# Fitting a nanobody to an EthD family reductase

The surface in question belongs to an EthD family reductase from Lachnospiraceae. The nanobody covers a largely nonpolar stretch of strand, a neighboring helix that carries a lysine, and loops that include the target's C-terminal tail.

Target sequence: MVKLTVMYPYQEDFTFDFDYYINHHIVIHKADPNVLGIIVEKGCNAFRGGGTPGLVCAAHFFYESIGTLNESRTPEKGARQLADIPNFTNITPIDQISEIEFLNLQET

Starting nanobody: EVQLVESGGGLVQAGESLRLSCAASGSLFGVLQMGWYRQPPGKQREGVAAIWDDGDAYYAESVKGRFAISKANAKNTVYLQMNSLRPEDTAVYYCKVFTLRGLYWGQGTQVTVSS

Modelled complex:
């Protein structure tokens, strides 16, 4: 299992519209049959040192394999996503692909 | 321990319909998405349909307008209605559930569509 992480680093004077992001921007990923799951997180605070968070937002897109992720990577999809960024943020995102080494959340 | 059990597969003629069901044997926690995948003979597994926790449903292009995914949350069950079946739809069909605790797969059910 692999994960694409898209991160929006904190910067002064940032704007980020979470309602637009969740209801409009990530729809392309929800429509992708290779995407298993999506987690969107809003940065609250830094854990050590306190104060502002390192990331304003992080979005996690889960795939079964690097193969299924690469099937979903097209120039058209990439261009649509880049063009949509100004509609919800002034932050330049960074991204990475990671292998999932462990996944288990406890029921509350 | 969650186990997913598919049912409703079989042999049908082209143009006919099948309804697949997938039920969880245990409690599901933190369900994010439920879906159906298929593995055609000699090919890799491919996504067919997905339904998100909010009820939004999405389909592969090859099945749009023919297949319908639905869920019954109270029964922890996901369904795939397959209409206007074609020989190209012949595959082992797998149920998938992604949760905050992990990814669960069913064992698969064979669907065979003859001309």
């Amino acid at each position: 299992m692999v994960k694409l992480t898209v991160m929006y680093p904190y910067q002064e004077d940032f704007t980020f519209d979470f309602d637009y992001y969740i209801n409009h921007h990530i729809v392309i990923h929800k429509a992708d049959p290779n995407v298993l799951g999506i987690i969107v997180e809003k940065g609250c605070n830094a854990f050590r040192g306190g104060g502002t968070p390192g990331l304003v937002c992080a979005a996690h897109f889960f795939y079964e394999s690097i193969g299924t992720l690469n099937e979903s990577r097209t120039p058209e999809k990439g261009a649509r996503q880049l063009a949509d960024i100004p509609n919800f943020t002034n932050i330049t995102p960074i991204d990475q692909i990671s292998e999932i080494e462990f996944l288990n959340l406890q029921e509350t | 321990e969650v186990q997913l059990v598919e049912s409703g597969g079989g042999l049908v003629q082209a143009g006919e319909s099948l309804r697949l069901s997938c039920a969880a044997s245990g409690s599901l926690f933190g369900v994010l998405q439920m879906g159906w995948y298929r593995q055609p003979p000699g090919k890799q597994r491919e996504g067919v349909a997905a339904i998100w926790d909010d009820g939004d449903a999405y389909y592969a292009e090859s099945v749009k307008g023919r297949f319908a995914i639905s869920k019954a949350n109270a029964k922890n069950t996901v369904y795939l209605q397959m209409n206007s079946l074609r020989p190209e739809d012949t595959a082992v069909y797998y149920c998938k559930v992604f949760t905050l605790r992990g990814l669960y797969w069913g064992q698969g059910t064979q669907v065979t569509v003859s001309s």

Numbering runs sequentially along each chain, without an antibody numbering scheme. Every structure and every effect on binding described here comes from computation, not experiment. Each candidate is built on the baseline, the best design so far, and compared with it. Substitutions always refer to the binder.

## Y58W and F98Y

In CDR2, Y58 rests against target K30 and A31. In CDR3, F98 fills a nonpolar patch formed by target M1, L36, G37, F62 and L103. What happens if the first grows into tryptophan and the second gains a hydroxyl?

Result: Predicted binding is reduced, and the complex cannot be modelled reliably. The hydroxyl may lack a partner in that greasy patch, or tryptophan may crowd the helix.

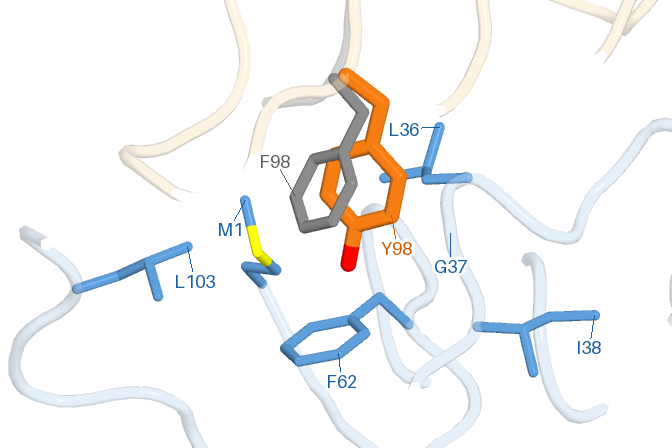
F98Y is overlaid on the baseline pose near target M1, L36 and F62, with the old side chain gray, the new one orange and target residues blue. These views use one predicted model apiece and draw its polar contacts as dashes; the text follows the consensus of the predictions, so the two can differ.

## Y58R and L100F

L100, in CDR3, touches target L105 and shares a backbone hydrogen bond with it. How does phenylalanine fare there, with arginine replacing Y58 beside target K30 and A31?

Result: The candidate ranks lower, with no dependable placement. Arginine could repel K30, and the ring could hinder backbone pairing.

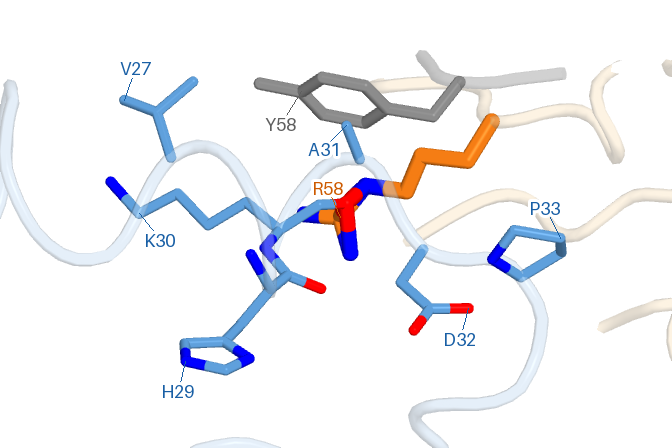
Y58R is shown with target K30, A31 and P33.

## Y58F and F98I

What if Y58 sheds only its hydroxyl beside target K30, while F98 becomes isoleucine over the patch around target L36?

Result: Computed binding goes down, and the binder's position is uncertain. Isoleucine is nonpolar but may not span the patch as a flat ring does, though Y58F could also contribute.

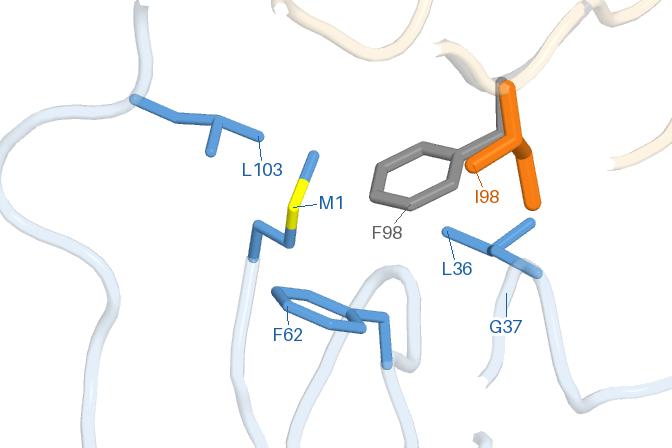
F98I is laid onto the baseline pose by target M1, L36, F62 and L103.

## L32K and F98R

L32, in CDR1, only grazes target I38, while F98 covers the nonpolar patch. Do these positions accept positive charges?

Result: Predicted affinity falls, and no trustworthy pose emerges. Burying a charge among nonpolar side chains is costly, which makes R98 a plausible cause.

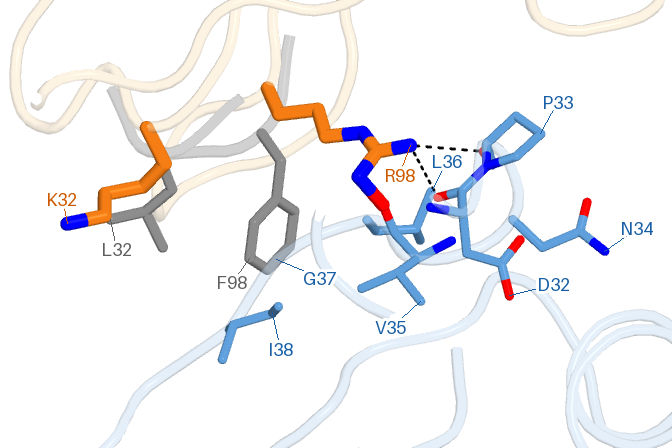
F98R and L32K appear with the target stretch from D32 to I38.

## F98W and L103W

The binder's L103, in CDR3, joins F98 against target M1 and L36. What does tryptophan at both positions do?

Result: This candidate ranks lower and has no convincing pose. Two large rings may overfill the space. The starting design remains the baseline.

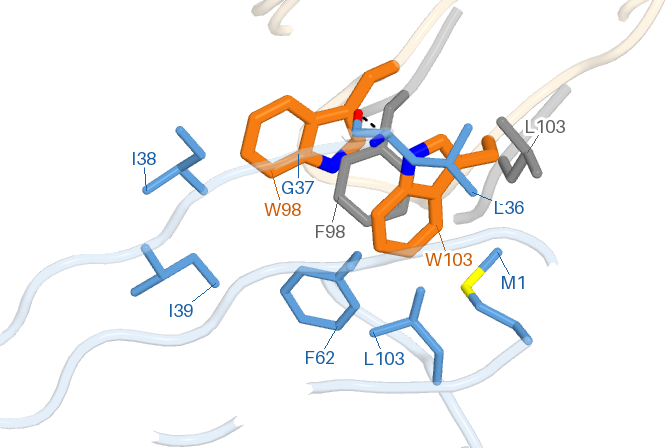
F98W and L103W are drawn with target M1, L36, F62 and L103.

## Y59V and L100G

Y59, in CDR2, has no consistent target contact, while L100 meets target L105 through both side chain and backbone. What follows from shrinking both?

Result: Predicted binding is improved, and both substitutions enter the baseline. G100 keeps the backbone hydrogen bond, and V59 brushes target A31 and P33. Binder G30 gains a backbone hydrogen bond to target E107, and framework G47 gains one to target N34. Framework Y37 switches from the target's P33 backbone to that of N34, while binder R101 loses its bond to the L105 backbone. Less bulk may let the binder settle differently, but neither substitution can be credited alone.

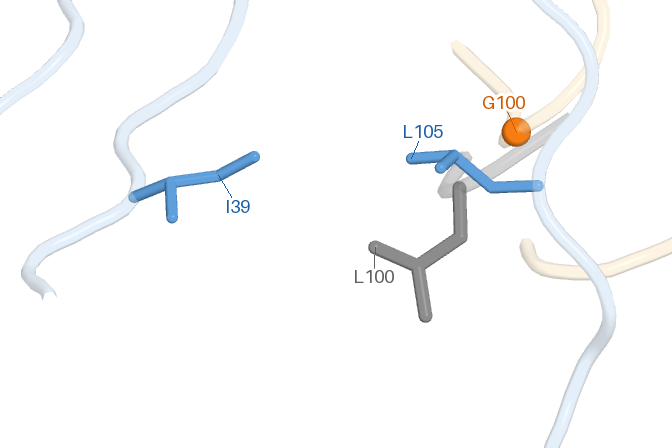
L100G is shown beside target I39 and L105.

## W52Y and G100I

W52, in CDR2, hydrogen-bonds to the backbone of target K30 and lies across K30 and V35 through I38. G100 pairs with the target's L105 backbone. Can tyrosine and isoleucine take their places?

Result: Computed binding goes down sharply, leaving no reliable pose. Tyrosine probably cannot reproduce the indole's reach and hydrogen-bond geometry, and branched isoleucine may strain CDR3.

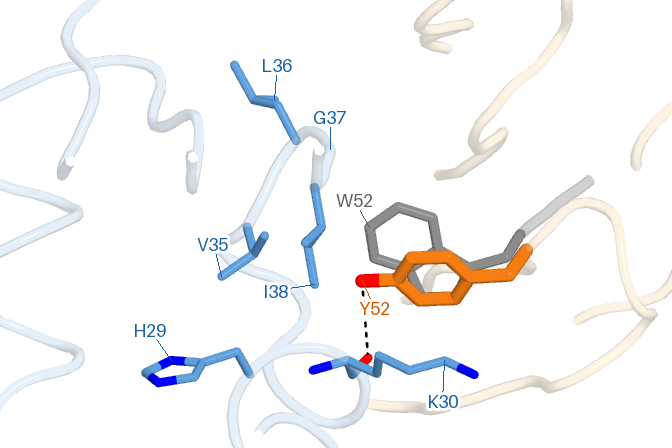
W52Y appears with target K30, V35, G37 and I38.

## L32I and Y58V

L32 now lacks steady contact, and Y58 still leans on target K30 and A31. What do β-branched side chains bring here?

Result: Predicted affinity rises, and the pair is carried forward. V58 nestles against target A31 and P33, and I32 lightly touches target L36 and G37. Binder R101 gains contact with target N104, although framework R45 loses its salt bridge to target E64. Compact valine plausibly suits the small alanine and proline surface, but I32 may share the credit.

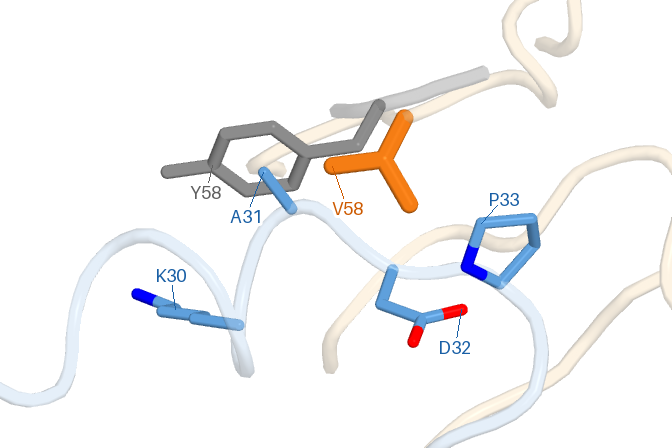
Y58V is drawn with target K30, A31 and P33.

## F29K and Q33V

In CDR1, F29 contacts target E107, while Q33 hydrogen-bonds to the target's V35 backbone and rests on L36. How do lysine and valine compare?

Result: Predicted binding is reduced. K29 touches E107 without forming a salt bridge, and V33 keeps the L36 contact but has no hydrogen-bonding side chain. Binder R45 regains target E64, while F98 loses target G37 and R101 loses target N104. The missing hydrogen bond may explain the drop.

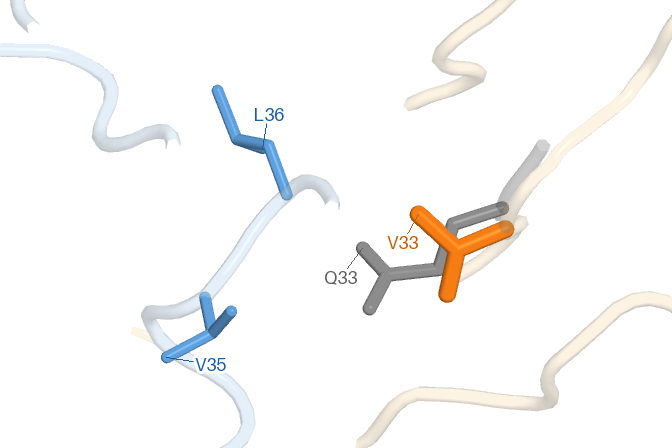
Q33V is shown against target V35 and L36.

## F29S and Q33T

Take the same residues, F29 by target E107 and Q33 by target V35 and L36. What if both become small side chains with hydroxyls?

Result: The candidate ranks higher and becomes the baseline. S29 hydrogen-bonds to E107, and T33 to the L36 backbone. This comes despite binder G30 losing its bond to E107, W52 its contact with L36, and R101 its contact with target N104. Threonine is shaped much like valine, so its hydroxyl may be what counts, though position 29 also differs from the previous candidate.

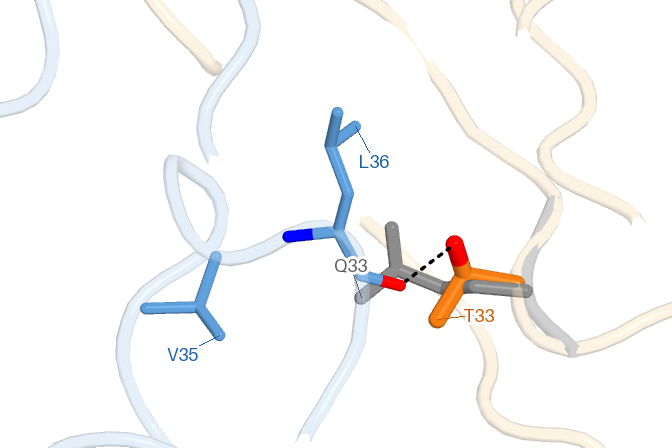
Q33T is shown against target V35 and L36.

## W52F and V58I

W52 bonds to the target's K30 backbone and covers the adjoining strand, while V58 sits on target A31 and P33. Are phenylalanine and isoleucine close enough matches?

Result: Predicted affinity falls steeply, and the pose is unresolved. Phenylalanine lacks the indole NH, a likely liability, and isoleucine may be too large at 58.

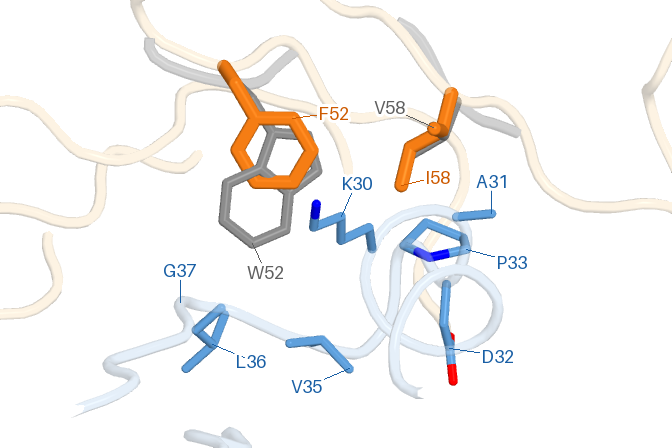
V58I and W52F appear with target K30, A31, P33 and V35.

## I32P and D56N

I32 skims target L36 and G37, and D56, in CDR2, forms a salt bridge with target K30. What comes of a proline and a neutral amide?

Result: This candidate ranks far lower. P32 makes no steady contact, N56 hardly reaches K30, and binder D54 loses its own salt bridge to that lysine. Lost charge pairing is a likely reason, though proline may also distort CDR1.

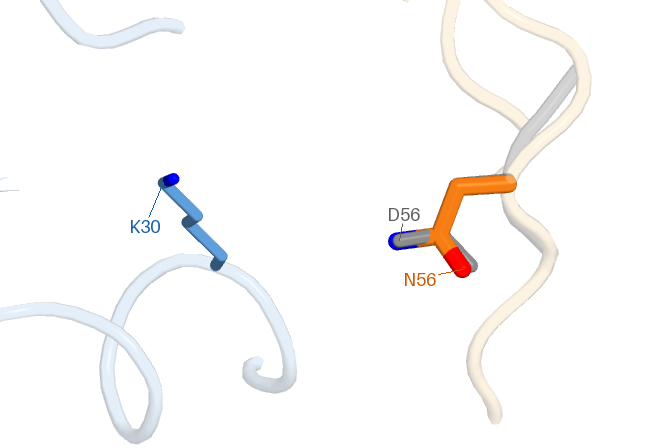
D56N is drawn beside target K30.

## T33I and F98S

T33 bonds to the target's L36 backbone, and F98 covers the surrounding nonpolar patch. What if the first turns nonpolar and the second polar?

Result: Predicted binding is greatly reduced, with no credible placement. Isoleucine cannot supply the hydrogen bond, and serine probably leaves the patch uncovered.

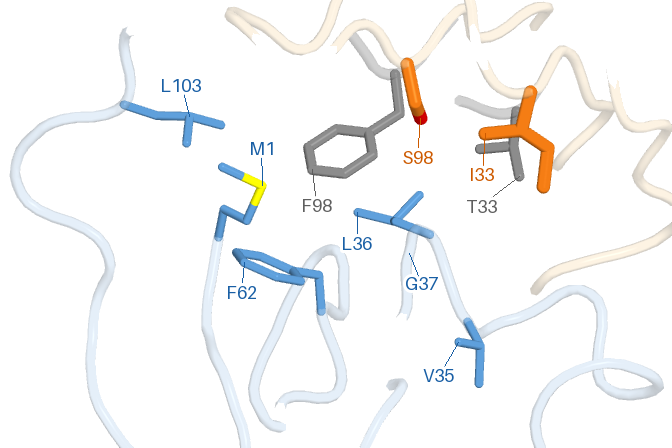
F98S and T33I are superimposed on the baseline pose near target M1, V35, L36 and F62.

## V59P and R101H

V59 brushes target A31 and P33, while R101, in CDR3, sits loosely by target L103, N104 and L105. How do proline and histidine do?

Result: Computed binding goes down. P59 keeps the light contacts, H101 hydrogen-bonds to N104, and binder G30 recovers its bond to target E107. These contacts do not explain the decline.

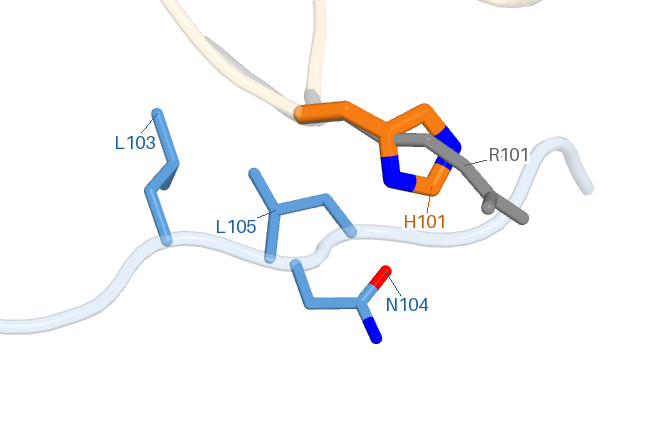
R101H appears with target L103, N104 and L105.

## I32L and R101H

I32 lightly touches target L36 and G37, and R101 lies near target N104. What if R101H is paired with a return to leucine at 32?

Result: Predicted affinity falls. H101 again bonds to N104, while L32 has no steady contact. Histidine is common to this candidate and the previous one, suggesting that arginine is preferred, although the substitution is never tested alone.

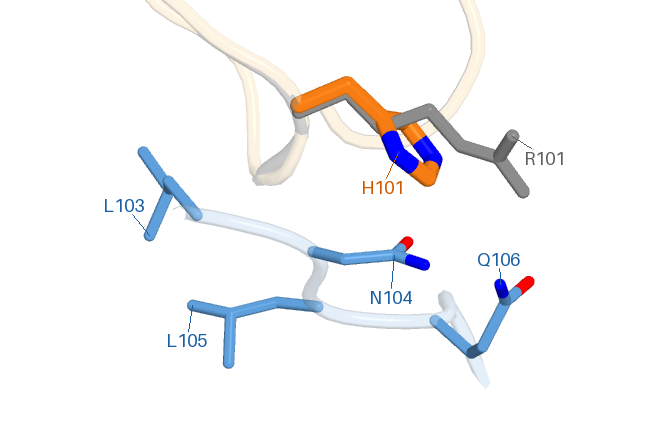
R101H is drawn with the target segment from L103 to Q106.

## T99I and G102L

T99 and G102, both in CDR3, only graze target L103. What do larger nonpolar side chains achieve?

Result: The candidate ranks much lower and cannot be docked with confidence. The loop may need glycine's flexibility, or may have no room for extra bulk.

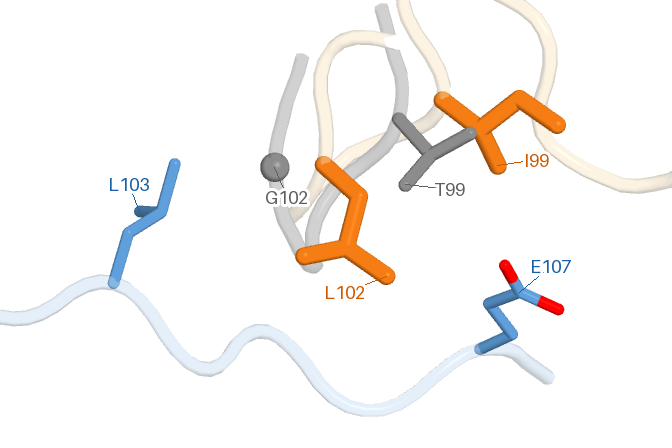
T99I and G102L are shown with target L103 and E107.

## V58Y and V59Y

V58 rests on target A31 and P33, with V59 touching both lightly. What happens when the original tyrosines return?

Result: Predicted binding is reduced. Y58 contacts target K30 and A31 but no longer P33, and Y59 just reaches P33. This supports the valines as a pair, perhaps for their closer fit, without separating their contributions.

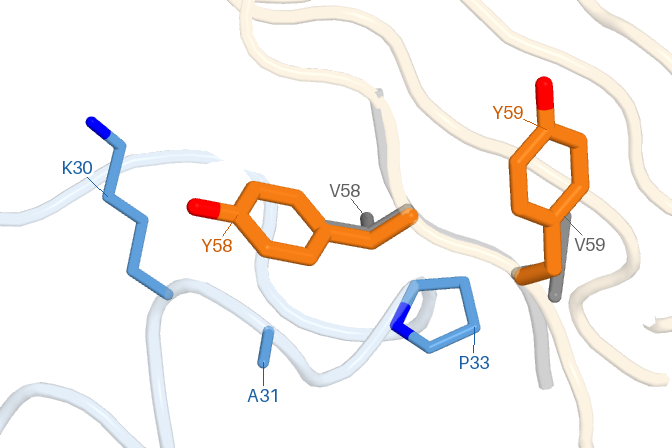
V58Y and V59Y appear with target K30, A31 and P33.

## T33R and A50D

T33 bonds to the target's L36 backbone, and A50, in CDR2, lies against target P33. Can charged residues serve here?

Result: Computed binding drops a long way. R33 hydrogen-bonds to the backbones of target K30, D32 and V35, but D50 scarcely touches P33. Binder Y37 and G47 lose their bonds to target N34, and Y37 also loses target E64. Added bulk and charge probably displace the framework, outweighing the new bonds.

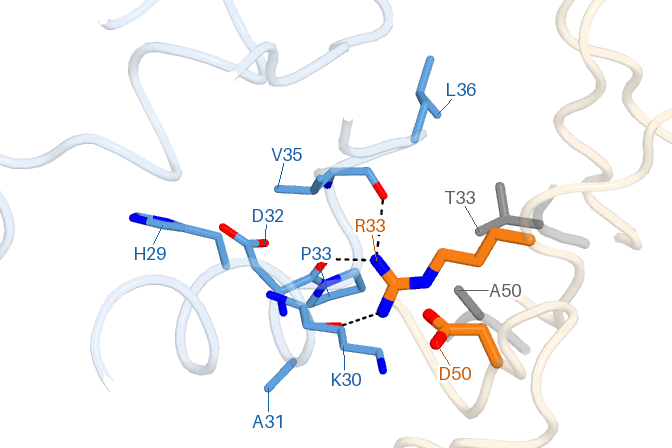
T33R and A50D are drawn with target K30, D32, P33 and V35.

## The final design

The best design carries F29S, L32I, Q33T, Y58V, Y59V and L100G. It ranks far higher than the start, and its predicted interface is moderately confident.

Final nanobody: EVQLVESGGGLVQAGESLRLSCAASGSLSGVITMGWYRQPPGKQREGVAAIWDDGDAVVAESVKGRFAISKANAKNTVYLQMNSLRPEDTAVYYCKVFTGRGLYWGQGTQVTVSS

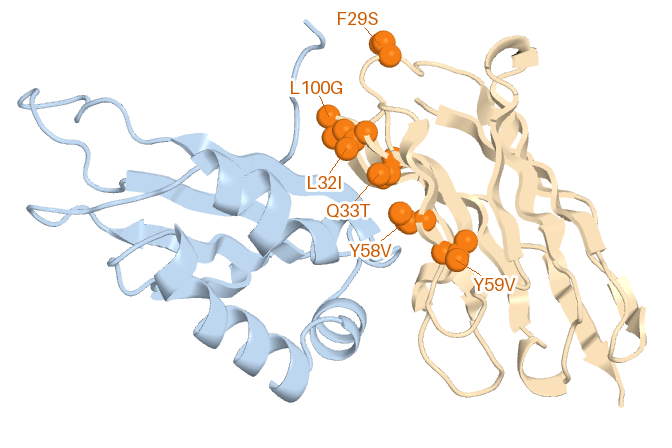
The whole final complex shows the target in pale blue and the binder in pale orange, with side chains that differ from the start as orange spheres.

## What this target wants

The predictions favor keeping binder F98 on the nonpolar patch around target L36 and F62, W52 between the target's K30 and its strand, and acidic D54 and D56 beside K30. In the framework, Y37 and G47 hydrogen-bond to target N34, and R45 pairs with target E64.

Around that core, they favor small side chains: hydroxyls at 29 and 33 for target E107 and the L36 backbone, alanine at 50 and valines at 58 and 59 near target P33, and glycine at 100, whose backbone pairs with target L105.

They disfavor replacing W52 or F98, neutralizing D56, adding charge at 33 and 50, and adding bulk at 58 or in CDR3. Extra hydrogen bonds alone do not ensure better predicted binding. Because substitutions come in pairs throughout, each single-position preference remains an inference.